The target is an anti-sigma factor antagonist from an Ignavibacteriales bacterium, a member of a protein family that helps bacteria control which genes they transcribe: MHSDLLFDLEEFMTDVVDGIPTLTINIKYPSFKDINEFKNSLNNILCDYNKIIIDFSNCDFIDSVILGAVVIAHKQLQKQGGGILTITSPGKMRFLFGQTGIDRVIMNYDTKAEALESIRV

The binder is a nanobody, a single antibody domain that grips mostly with three loops, CDR1, CDR2 and CDR3, and it began as this sequence: EVQLLESGGGLVQPGGSLRLSCAASGRISDNYLLAWFRQAPGKERELVSEIVGGIPLYYADSVKGRFTISRDNSKNTLYLQMNSLKPEDTAVYYCNAFEAVGGRPSDYWGQGTLVTVSS

In silico complex, binder last:
Amino acid sequence: MHSDLLFDLEEFMTDVVDGIPTLTINIKYPSFKDINEFKNSLNNILCDYNKIIIDFSNCDFIDSVILGAVVIAHKQLQKQGGGILTITSPGKMRFLFGQTGIDRVIMNYDTKAEALESIRV
Amino acid sequence: EVQLLESGGGLVQPGGSLRLSCAASGRISDNYLLAWFRQAPGKERELVSEIVGGIPLYYADSVKGRFTISRDNSKNTLYLQMNSLKPEDTAVYYCNAFEAVGGRPSDYWGQGTLVTVSS
């Protein structure tokens, strides 16, 4: 569907900058229906990397299934010296991260540049 | 560990109303992300609505204006008020609670309650 429409973005996009992969989520409301492709995309990256940025800036919210997968992966990566960083936009996503306290477990940034800067010691 | 138990499902005519309840066995704080999902026969489970910190964050387009999610902290219970029910609302409705702050993610599901909308 997305690849044959002129105005659709790829739902899951990966790029690498400064040796750090970013998984960009181009789904406005990622949820239970998206969990398998989300996990597949994430696992493909984790074959070669232990630090990853997940960019949710195009998402208005996510459900508990997606959020749970992120937290589990983050904890596993921390055992290997790595982890997940996230990017969100202001609004519902930022409120969700703050209210659940996930932003105290997984660092959250406004922009990819800020996330990459945090990795530079 | 939290156990969730849904109730309030049943058979109702189109245009009718139901109120679903989800009672939790353990204390659910304002830090929990709480949700209702549903699964119609032959379809994938879908998010209906979710609430955190007393603030509803999402309603599926198909239920906006008809369904209201709410929480009663004194009764440790999540609700879904369903008005103006349609046959396409027929599904098993599941309560869900998610908590991340305690160091281990905990994603809890109820067993579901059946809602049938039929004349």

Everything here about structure or binding came out of a computer model; none of it was measured. Residues are numbered sequentially along each chain.

The site on the target is largely greasy, with polar spots between. One part is built around Phe61, Asp63, Ser64, Leu67, Gly68 and Val71. Another holds Lys92, Phe95, Leu96 and Gln99, and a third runs through Thr100, Gly101 and Ile102. In the starting design, the binder's CDR2 lay over the target's Phe95 and Phe61, while its CDR3 put Asn96 and Phe98 against Ser64, Leu67 and Gly68. Each design below carried a few substitutions on top of the working design, the best one so far.

The first design was D30N + L57K + Y58H. In CDR1, the backbone of Asp30 hydrogen-bonded to the target's Gln99. In CDR2, Leu57 covered Phe95 and Leu96 while its backbone bonded to Lys92, and Tyr58 lay against Tyr29 and Phe61. Once these three substitutions were made, the binder was predicted to grip the target far more loosely than the working design did. The model could not settle on a way of docking it, so there are no new contacts to explain the loss. The starting design stayed in place.

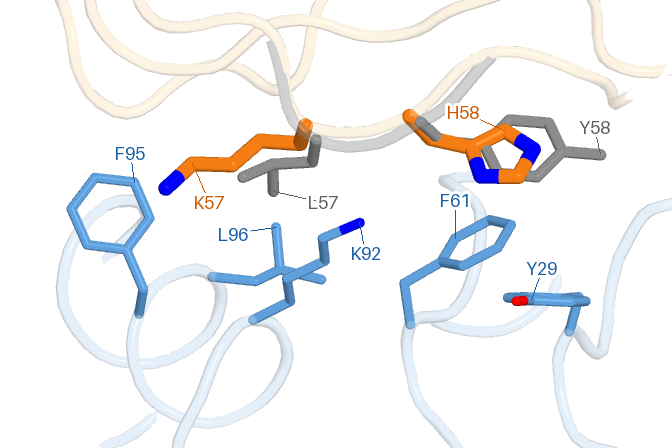
Close-up of L57K and Y58H laid onto the earlier design's pose, with the old side chains in gray, the new ones in orange and the target's Tyr29, Phe61, Lys92, Phe95 and Leu96 in blue. Dashes in these pictures mark polar contacts in a single prediction; the text goes by what most predictions agree on, which may be fewer bonds.

Next came N31H + V52E + P105I. Asn31 in CDR1 made only light contact with the target's Gln99 and Thr100. Val52 in CDR2 sat against Phe95 and Gln99, and Pro105 in CDR3 against Val71. Due to this trio, the predicted interaction was badly undermined, again with no dependable docking. One plausible contributor is V52E, which puts a negative charge where a greasy side chain had met the ring of Phe95. The working design was unchanged.

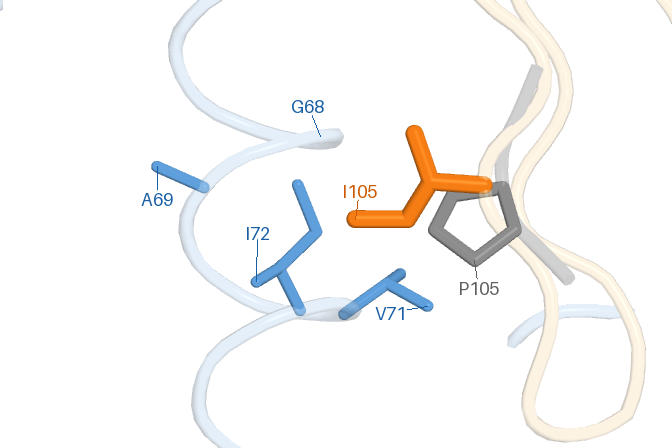
Close-up of P105I laid onto the earlier design's pose, with the target's Gly68, Ala69, Val71 and Ile72.

The third design, L57K + Y58H + D107L, brought back two CDR2 substitutions from the first and paired them with one near the end of CDR3, where Asp107 only brushed the target's Ser64 and Val65. Judged against the working design, it was predicted to confer improved binding. Lys57 still lay on Phe95 but lost the backbone bond to Lys92, and His58 kept Phe61 but not Tyr29. Leu107 now packed firmly on Ser64 and Val65, perhaps because a greasy side chain suits Val65 better than a charged one. The gain belongs to the set, since none of the three was tested alone. All three were carried forward.

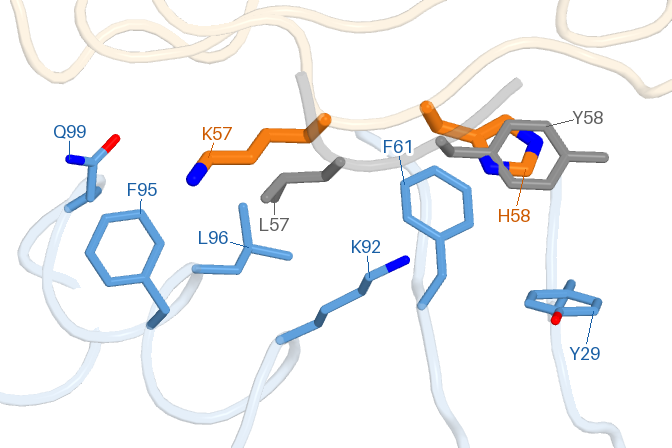
Close-up of L57K and Y58H, with the target's Tyr29, Phe61, Lys92, Phe95, Leu96 and Gln99.

L33V + V52E + L107G followed. Leu33 in CDR1 packed on the target's Ser64 and Leu96, Val52 on Gln99, and the new Leu107 on Ser64 and Val65. Probably, by the model's reckoning, these substitutions left the binder holding the target far less tightly, and no trustworthy pose emerged. Two of them trim greasy side chains and the third swaps one for a charge, so a loss of greasy contact is a reasonable guess. The working design stood.

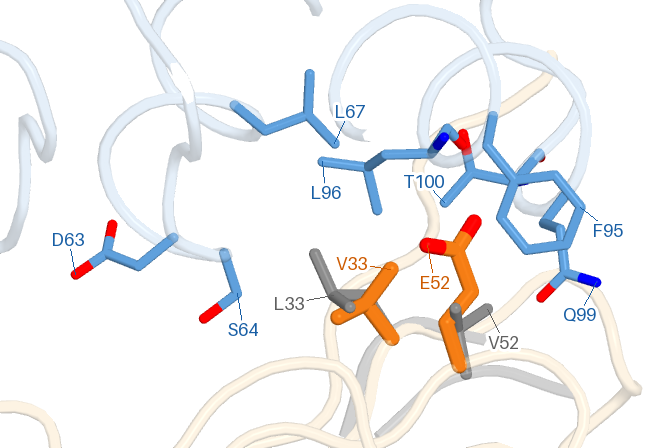
Close-up of L33V and V52E laid onto the earlier design's pose, with the target's Asp63, Ser64, Leu67, Phe95, Leu96, Gln99 and Thr100.

The next design paired N31P with F98Y. Asn31 was by now resting on the target's Thr100, and Phe98, in CDR3, was pressed against Leu67, Gly68 and Val71. When the pair was introduced into the working design, predicted binding was greatly weakened, and the model found no convincing placement. Tyrosine is phenylalanine plus a polar hydroxyl, which may be unwelcome among such greasy neighbors, though N31P could equally be to blame. Neither was kept.

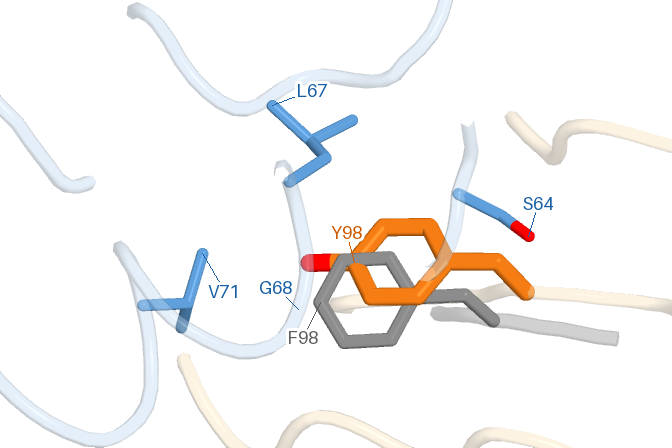
Close-up of F98Y, with the target's Ser64, Leu67, Gly68 and Val71.

E99R + A100V changed two neighbors in CDR3. Glu99 had no steady contact with the target, while Ala100 packed on Ile102. Per the model, binding moved upward relative to the working design. Arg99 only grazed Thr100. Val100 packed on both Gly101 and Ile102, and its backbone paired with that of Thr100. Phe98 shifted too, gaining Ser64, Thr100 and Ile102 while giving up Val71. Valine's extra greasy bulk next to Ile102 is a likely part of the gain, but the two substitutions were not separated. Both joined the working design.

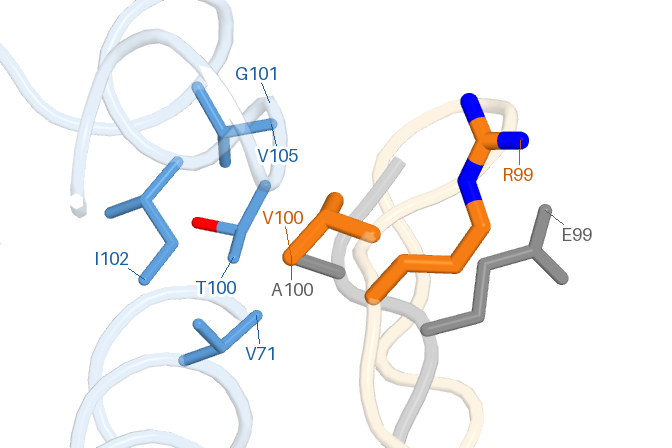
Close-up of E99R and A100V, with the target's Val71, Thr100, Gly101, Ile102 and Val105.

N31A + V100F + G103I came next. Asn31 was back to light contact with Gln99 and Thr100, Val100 held the contacts just described, and Gly103 in CDR3 skimmed the target's Val71, Lys75 and Val105. Once these changes were made, the binder was predicted to grip far more loosely than the working design. Phe100 did reach Val71 and Val105 as well as Gly101 and Ile102, and the backbone of Ile103 bonded to Lys75. But Val100's backbone pairing was gone, and Phe98 lost Thr100 and Ile102. The added bulk may have crowded CDR3 out of place. The working design carried on.

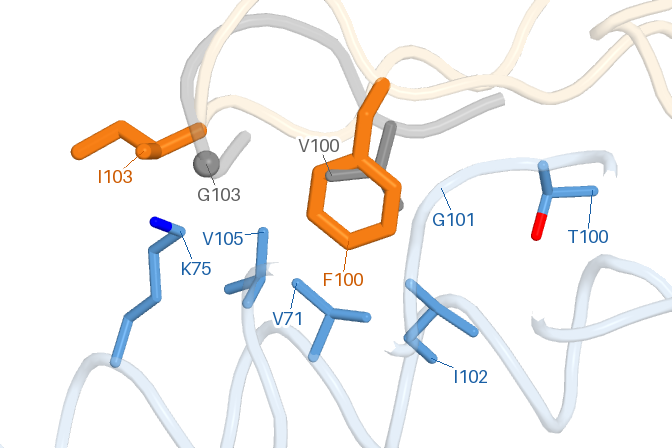
Close-up of V100F and G103I, with the target's Val71, Lys75, Thr100, Gly101, Ile102 and Val105.

In K57Q + N96I + G103L, Lys57 had been packing on Phe61 and Phe95, Asn96 in CDR3 hydrogen-bonding to Ser64, and Gly103 lightly touching Val71, Lys75 and Val105. Due to the three together, the interaction was predicted to be severely undermined, with no reliable pose. Isoleucine's side chain cannot form the hydrogen bond that asparagine's can, which may have cost the hold on Ser64. None of the three was kept.

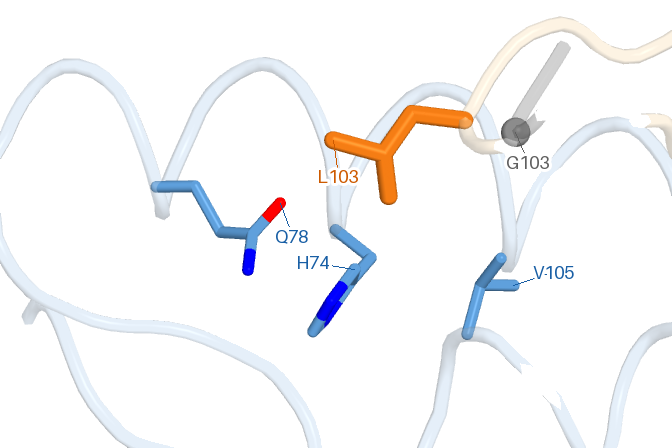
Close-up of G103L, with the target's His74, Gln78 and Val105.

G54D + P56S + R104S changed two CDR2 residues and one in CDR3, none of which had a steady contact with the target. Judged against the working design, this set was predicted to confer improved binding. Ser56 now packed on Phe95, Ser104 hydrogen-bonded to Lys75, and the backbone of Lys57 bonded to Lys92 again, though Lys57 no longer packed on Phe95. Asp54 still touched nothing steadily. Removing a positive arginine from the neighborhood of positive Lys75 may have helped, but the credit is shared. All three were carried forward.

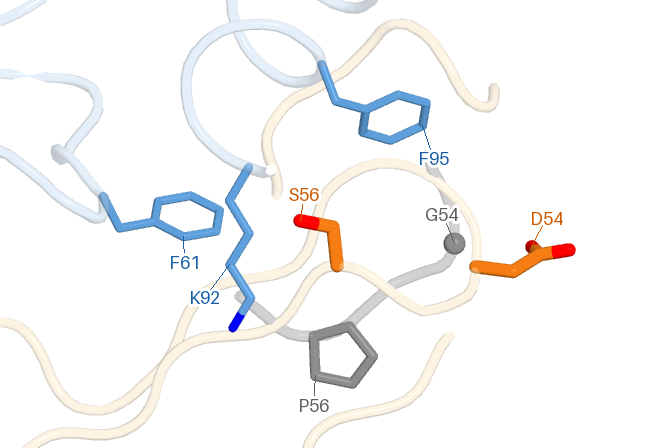
Close-up of G54D and P56S, with the old binder laid onto the new pose and the target's Phe61, Lys92 and Phe95.

G53R + K57R + L107R placed three arginines. Gly53 in CDR2 had skimmed Phe95 and Gln99, Lys57 had its backbone bond to Lys92, and Leu107 packed on Ser64. Probably, the model suggests, this left the binder holding the target less tightly, a plain loss rather than a collapse. Arg53 packed on Phe95 and Gln99, and the side chain of Arg107 bonded to the backbone of Ser64, yet Arg57 barely met Lys92. Trading greasy Leu107 for a charged residue may have cost more than the new bond returned. The working design held.

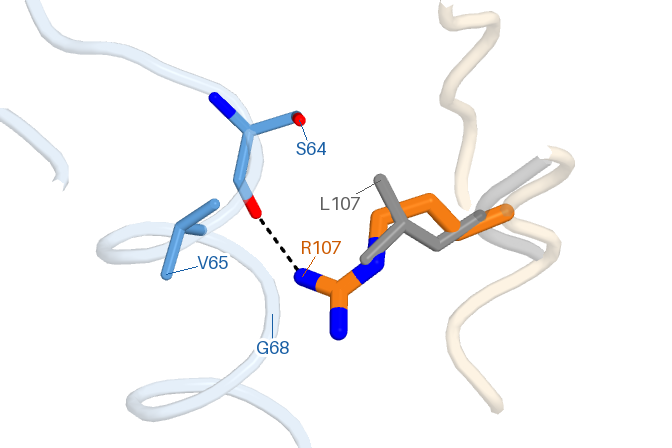
Close-up of L107R, with the target's Ser64, Val65 and Gly68.

H58F + F98Y then altered two aromatic positions. His58 was packed on the target's Tyr29 and Phe61, and Phe98 on Ser64, Leu67, Gly68, Thr100 and Ile102. When both were introduced into the working design, predicted binding was greatly weakened. Phe58 kept both of its partners, but Tyr98 lost Thr100 and Ile102, Val100 lost Gly101, and Ser104 lost its bond to Lys75. The polar hydroxyl of Tyr98 is again a possible culprit. Neither change was kept.

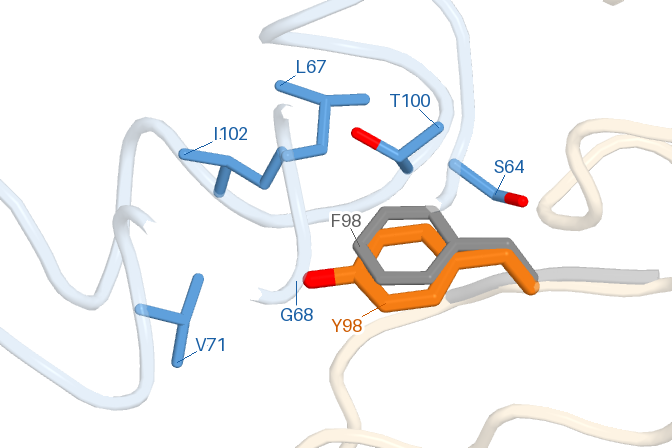
Close-up of F98Y, with the target's Ser64, Leu67, Gly68, Val71, Thr100 and Ile102.

L33I + K57V + R99H touched all three loops. Leu33 packed on the target's Asp63, Ser64 and Leu96, Lys57 offered its backbone bond to Lys92, and Arg99 packed on Thr100. Per the model, binding moved downward relative to the working design. Val57 kept the backbone bond, and Ile33 swapped Asp63 for Thr100. His99, however, touched nothing steadily, and both Phe98 and Val100 let go of Thr100. Histidine is shorter than arginine, which may be why that contact was lost. The working design remained.

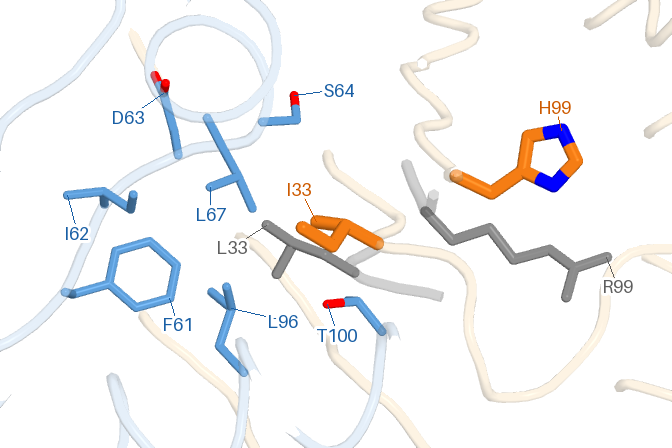
Close-up of L33I and R99H, with the target's Phe61, Ile62, Asp63, Ser64, Leu67, Leu96 and Thr100.

N31L + K57Q + V100T started from Asn31's light touch on Gln99 and Thr100, Lys57's backbone bond to Lys92, and Val100's packing on Gly101 and Ile102 with its backbone pairing to Thr100. Once they were made, the binder was predicted to grip the target more loosely than the working design. Leu31 and Gln57 behaved just as their predecessors had. Thr100 of the binder kept the backbone pairing, and its side chain added bonds to the backbone of the target's Thr100, Gly101 and Ile102. More hydrogen bonds did not mean a better prediction, perhaps because threonine is more polar than this greasy spot favors. Nothing was carried over.

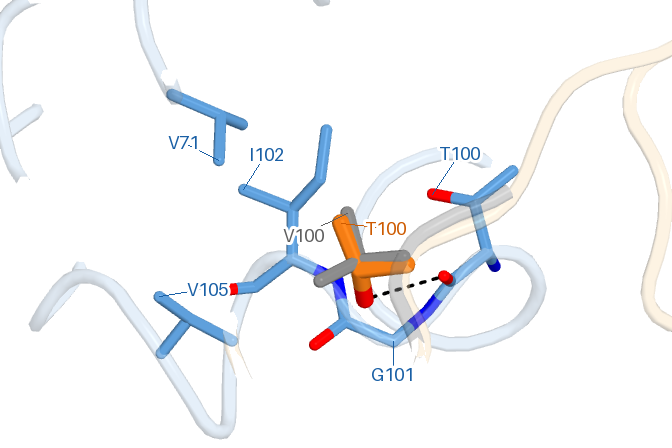
Close-up of V100T, with the target's Val71, Thr100, Gly101, Ile102 and Val105.

N31Q + N96L changed the same lightly touching Asn31 and the Asn96 that bonded to Ser64. Due to this pair, the predicted interaction was badly undermined. Gln31 still only grazed the target, now reaching its Arg104 too. Leu96 barely met Ser64 and Val65, and Leu33 lost Asp63. A leucine side chain cannot hydrogen-bond, so the missing link to Ser64 is the likeliest reason. The working design was untouched.

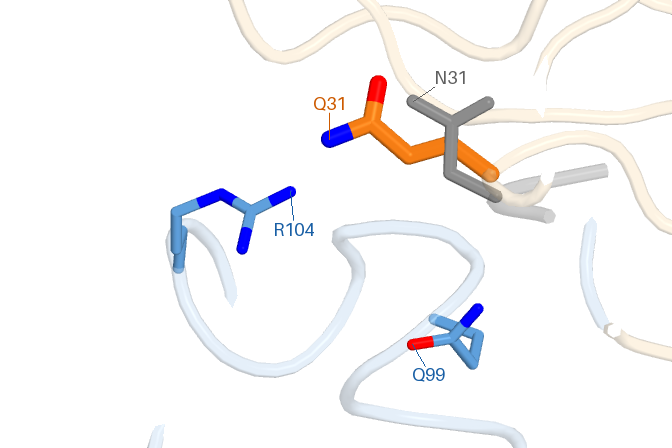
Close-up of N31Q, with the target's Gln99 and Arg104.

In V52Y + H58Y + V100A, Val52 had been packing on Phe61, Phe95, Leu96 and Gln99, His58 on Tyr29 and Phe61, and Val100 on Gly101 and Ile102. Judged against the working design, the set was predicted to confer greatly diminished binding. Tyr52 lost Phe61, Tyr58 kept both partners, and Ala100 lost Gly101. Elsewhere, Leu33 let go of Asp63, Ser56 of Phe95, and Lys57 of Lys92. Alanine's smaller side chain fills less space than valine's, but losses this scattered can't be pinned on one change. None was kept.

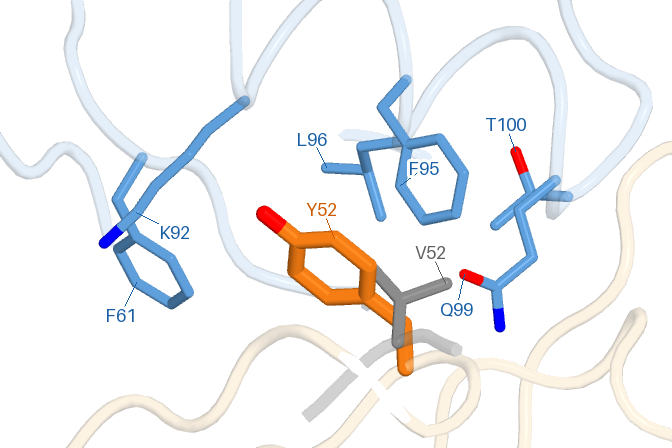
Close-up of V52Y, with the target's Phe61, Lys92, Phe95, Leu96, Gln99 and Thr100.

K57R + N96K + F98Y altered the residue whose backbone bonded to Lys92, the one hydrogen-bonded to Ser64, and the aromatic ring packed among Ser64, Leu67, Gly68, Thr100 and Ile102. Probably, on the model's evidence, this left the binder holding the target far less tightly, and no pose could be trusted. Lys96 brings a long, charged side chain to a spot where a small neutral one had fitted, which may have contributed. The working design stayed.

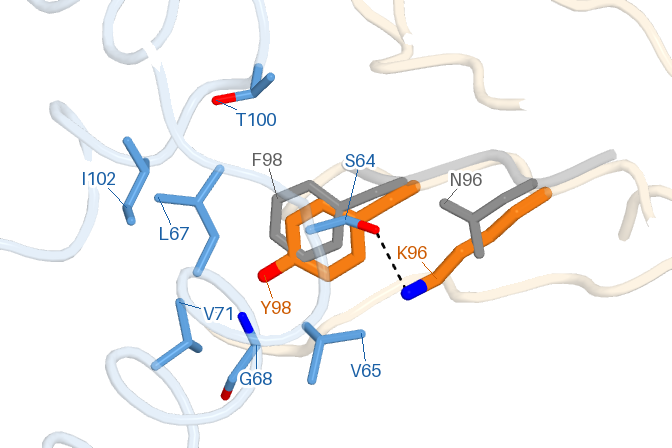
Close-up of N96K and F98Y, with the target's Ser64, Val65, Leu67, Gly68, Val71, Thr100 and Ile102.

N96H + V100S revisited two CDR3 positions: Asn96, bonded to Ser64, and Val100, packed on Gly101 and Ile102 and paired with the backbone of Thr100. When both were introduced into the working design, predicted binding was greatly weakened. His96 kept the bond to Ser64 and packed on it as well. Ser100 moved to Val71 and bonded through its side chain to the backbone of Ile102, but lost the pairing with Thr100 and the packing on Gly101 and Ile102. Serine is smaller and more polar than valine, which fits that loss. The pair was dropped.

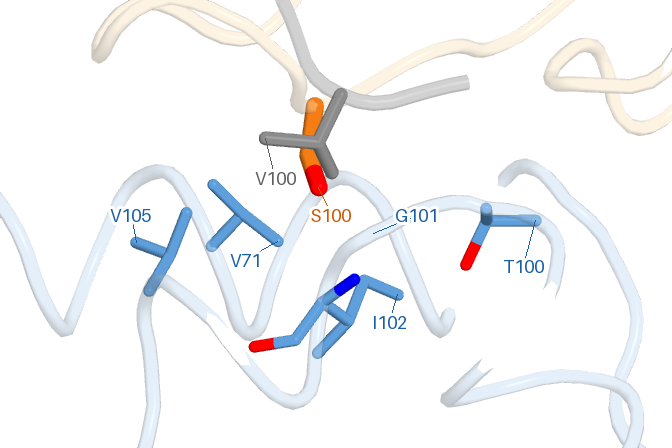
Close-up of V100S, with the target's Val71, Thr100, Gly101, Ile102 and Val105.

That was the end of the search, so the best design is the one reached with G54D + P56S + R104S. It differs from the start by those three plus L57K, Y58H, E99R, A100V and D107L, and it is predicted to bind far better than the starting design: EVQLLESGGGLVQPGGSLRLSCAASGRISDNYLLAWFRQAPGKERELVSEIVGDISKHYADSVKGRFTISRDNSKNTLYLQMNSLKPEDTAVYYCNAFRVVGGSPSLYWGQGTLVTVSS

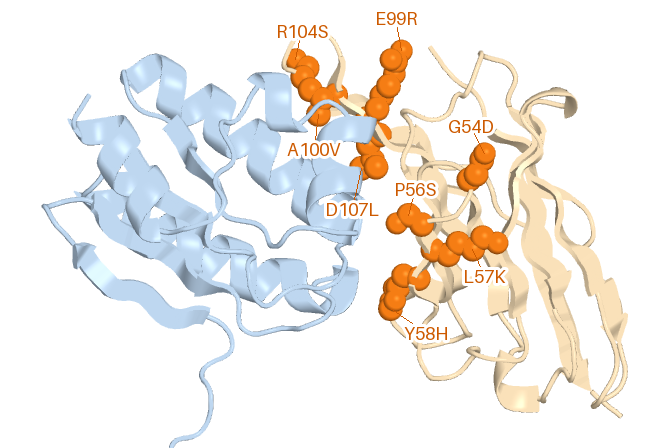
The whole final complex, with the target in pale blue, the binder in pale orange, and the side chains that differ from the start shown as orange spheres.

What does this target seem to want from a binder? The predictions favor a CDR3 that carries much of the interface. Position 98 wants a plain phenylalanine among Leu67, Gly68 and Ile102; tyrosine fared far worse all three times, though always in company. Position 96 wants asparagine, bonded to Ser64. Isoleucine, leucine, lysine and histidine all came in designs that fell far behind, and histidine did so with the bond intact, so the bond alone is not enough. Position 100 favors valine, greasy and mid-sized, beside Gly101 and Ile102: alanine, serine, threonine and phenylalanine all appeared in weaker designs. Position 107 favors leucine over aspartate, glycine or arginine, and a serine at 104 can reach Lys75.

In CDR1 and CDR2, the predictions favor keeping Leu33 and Val52 greasy, and especially avoiding glutamate at 52, which twice appeared in designs that fell far behind. Lysine at 57 and histidine at 58 belong to the best design, but their own contributions were never isolated, and the backbone bond from 57 to Lys92 also formed with glutamine or valine there. Bulk at Gly103 is best avoided, with the same caution about mixed substitutions. The broader lesson is that new contacts are not automatically gains: several weaker designs added them while loosening the greasy packing and backbone pairing around Thr100, Gly101 and Ile102.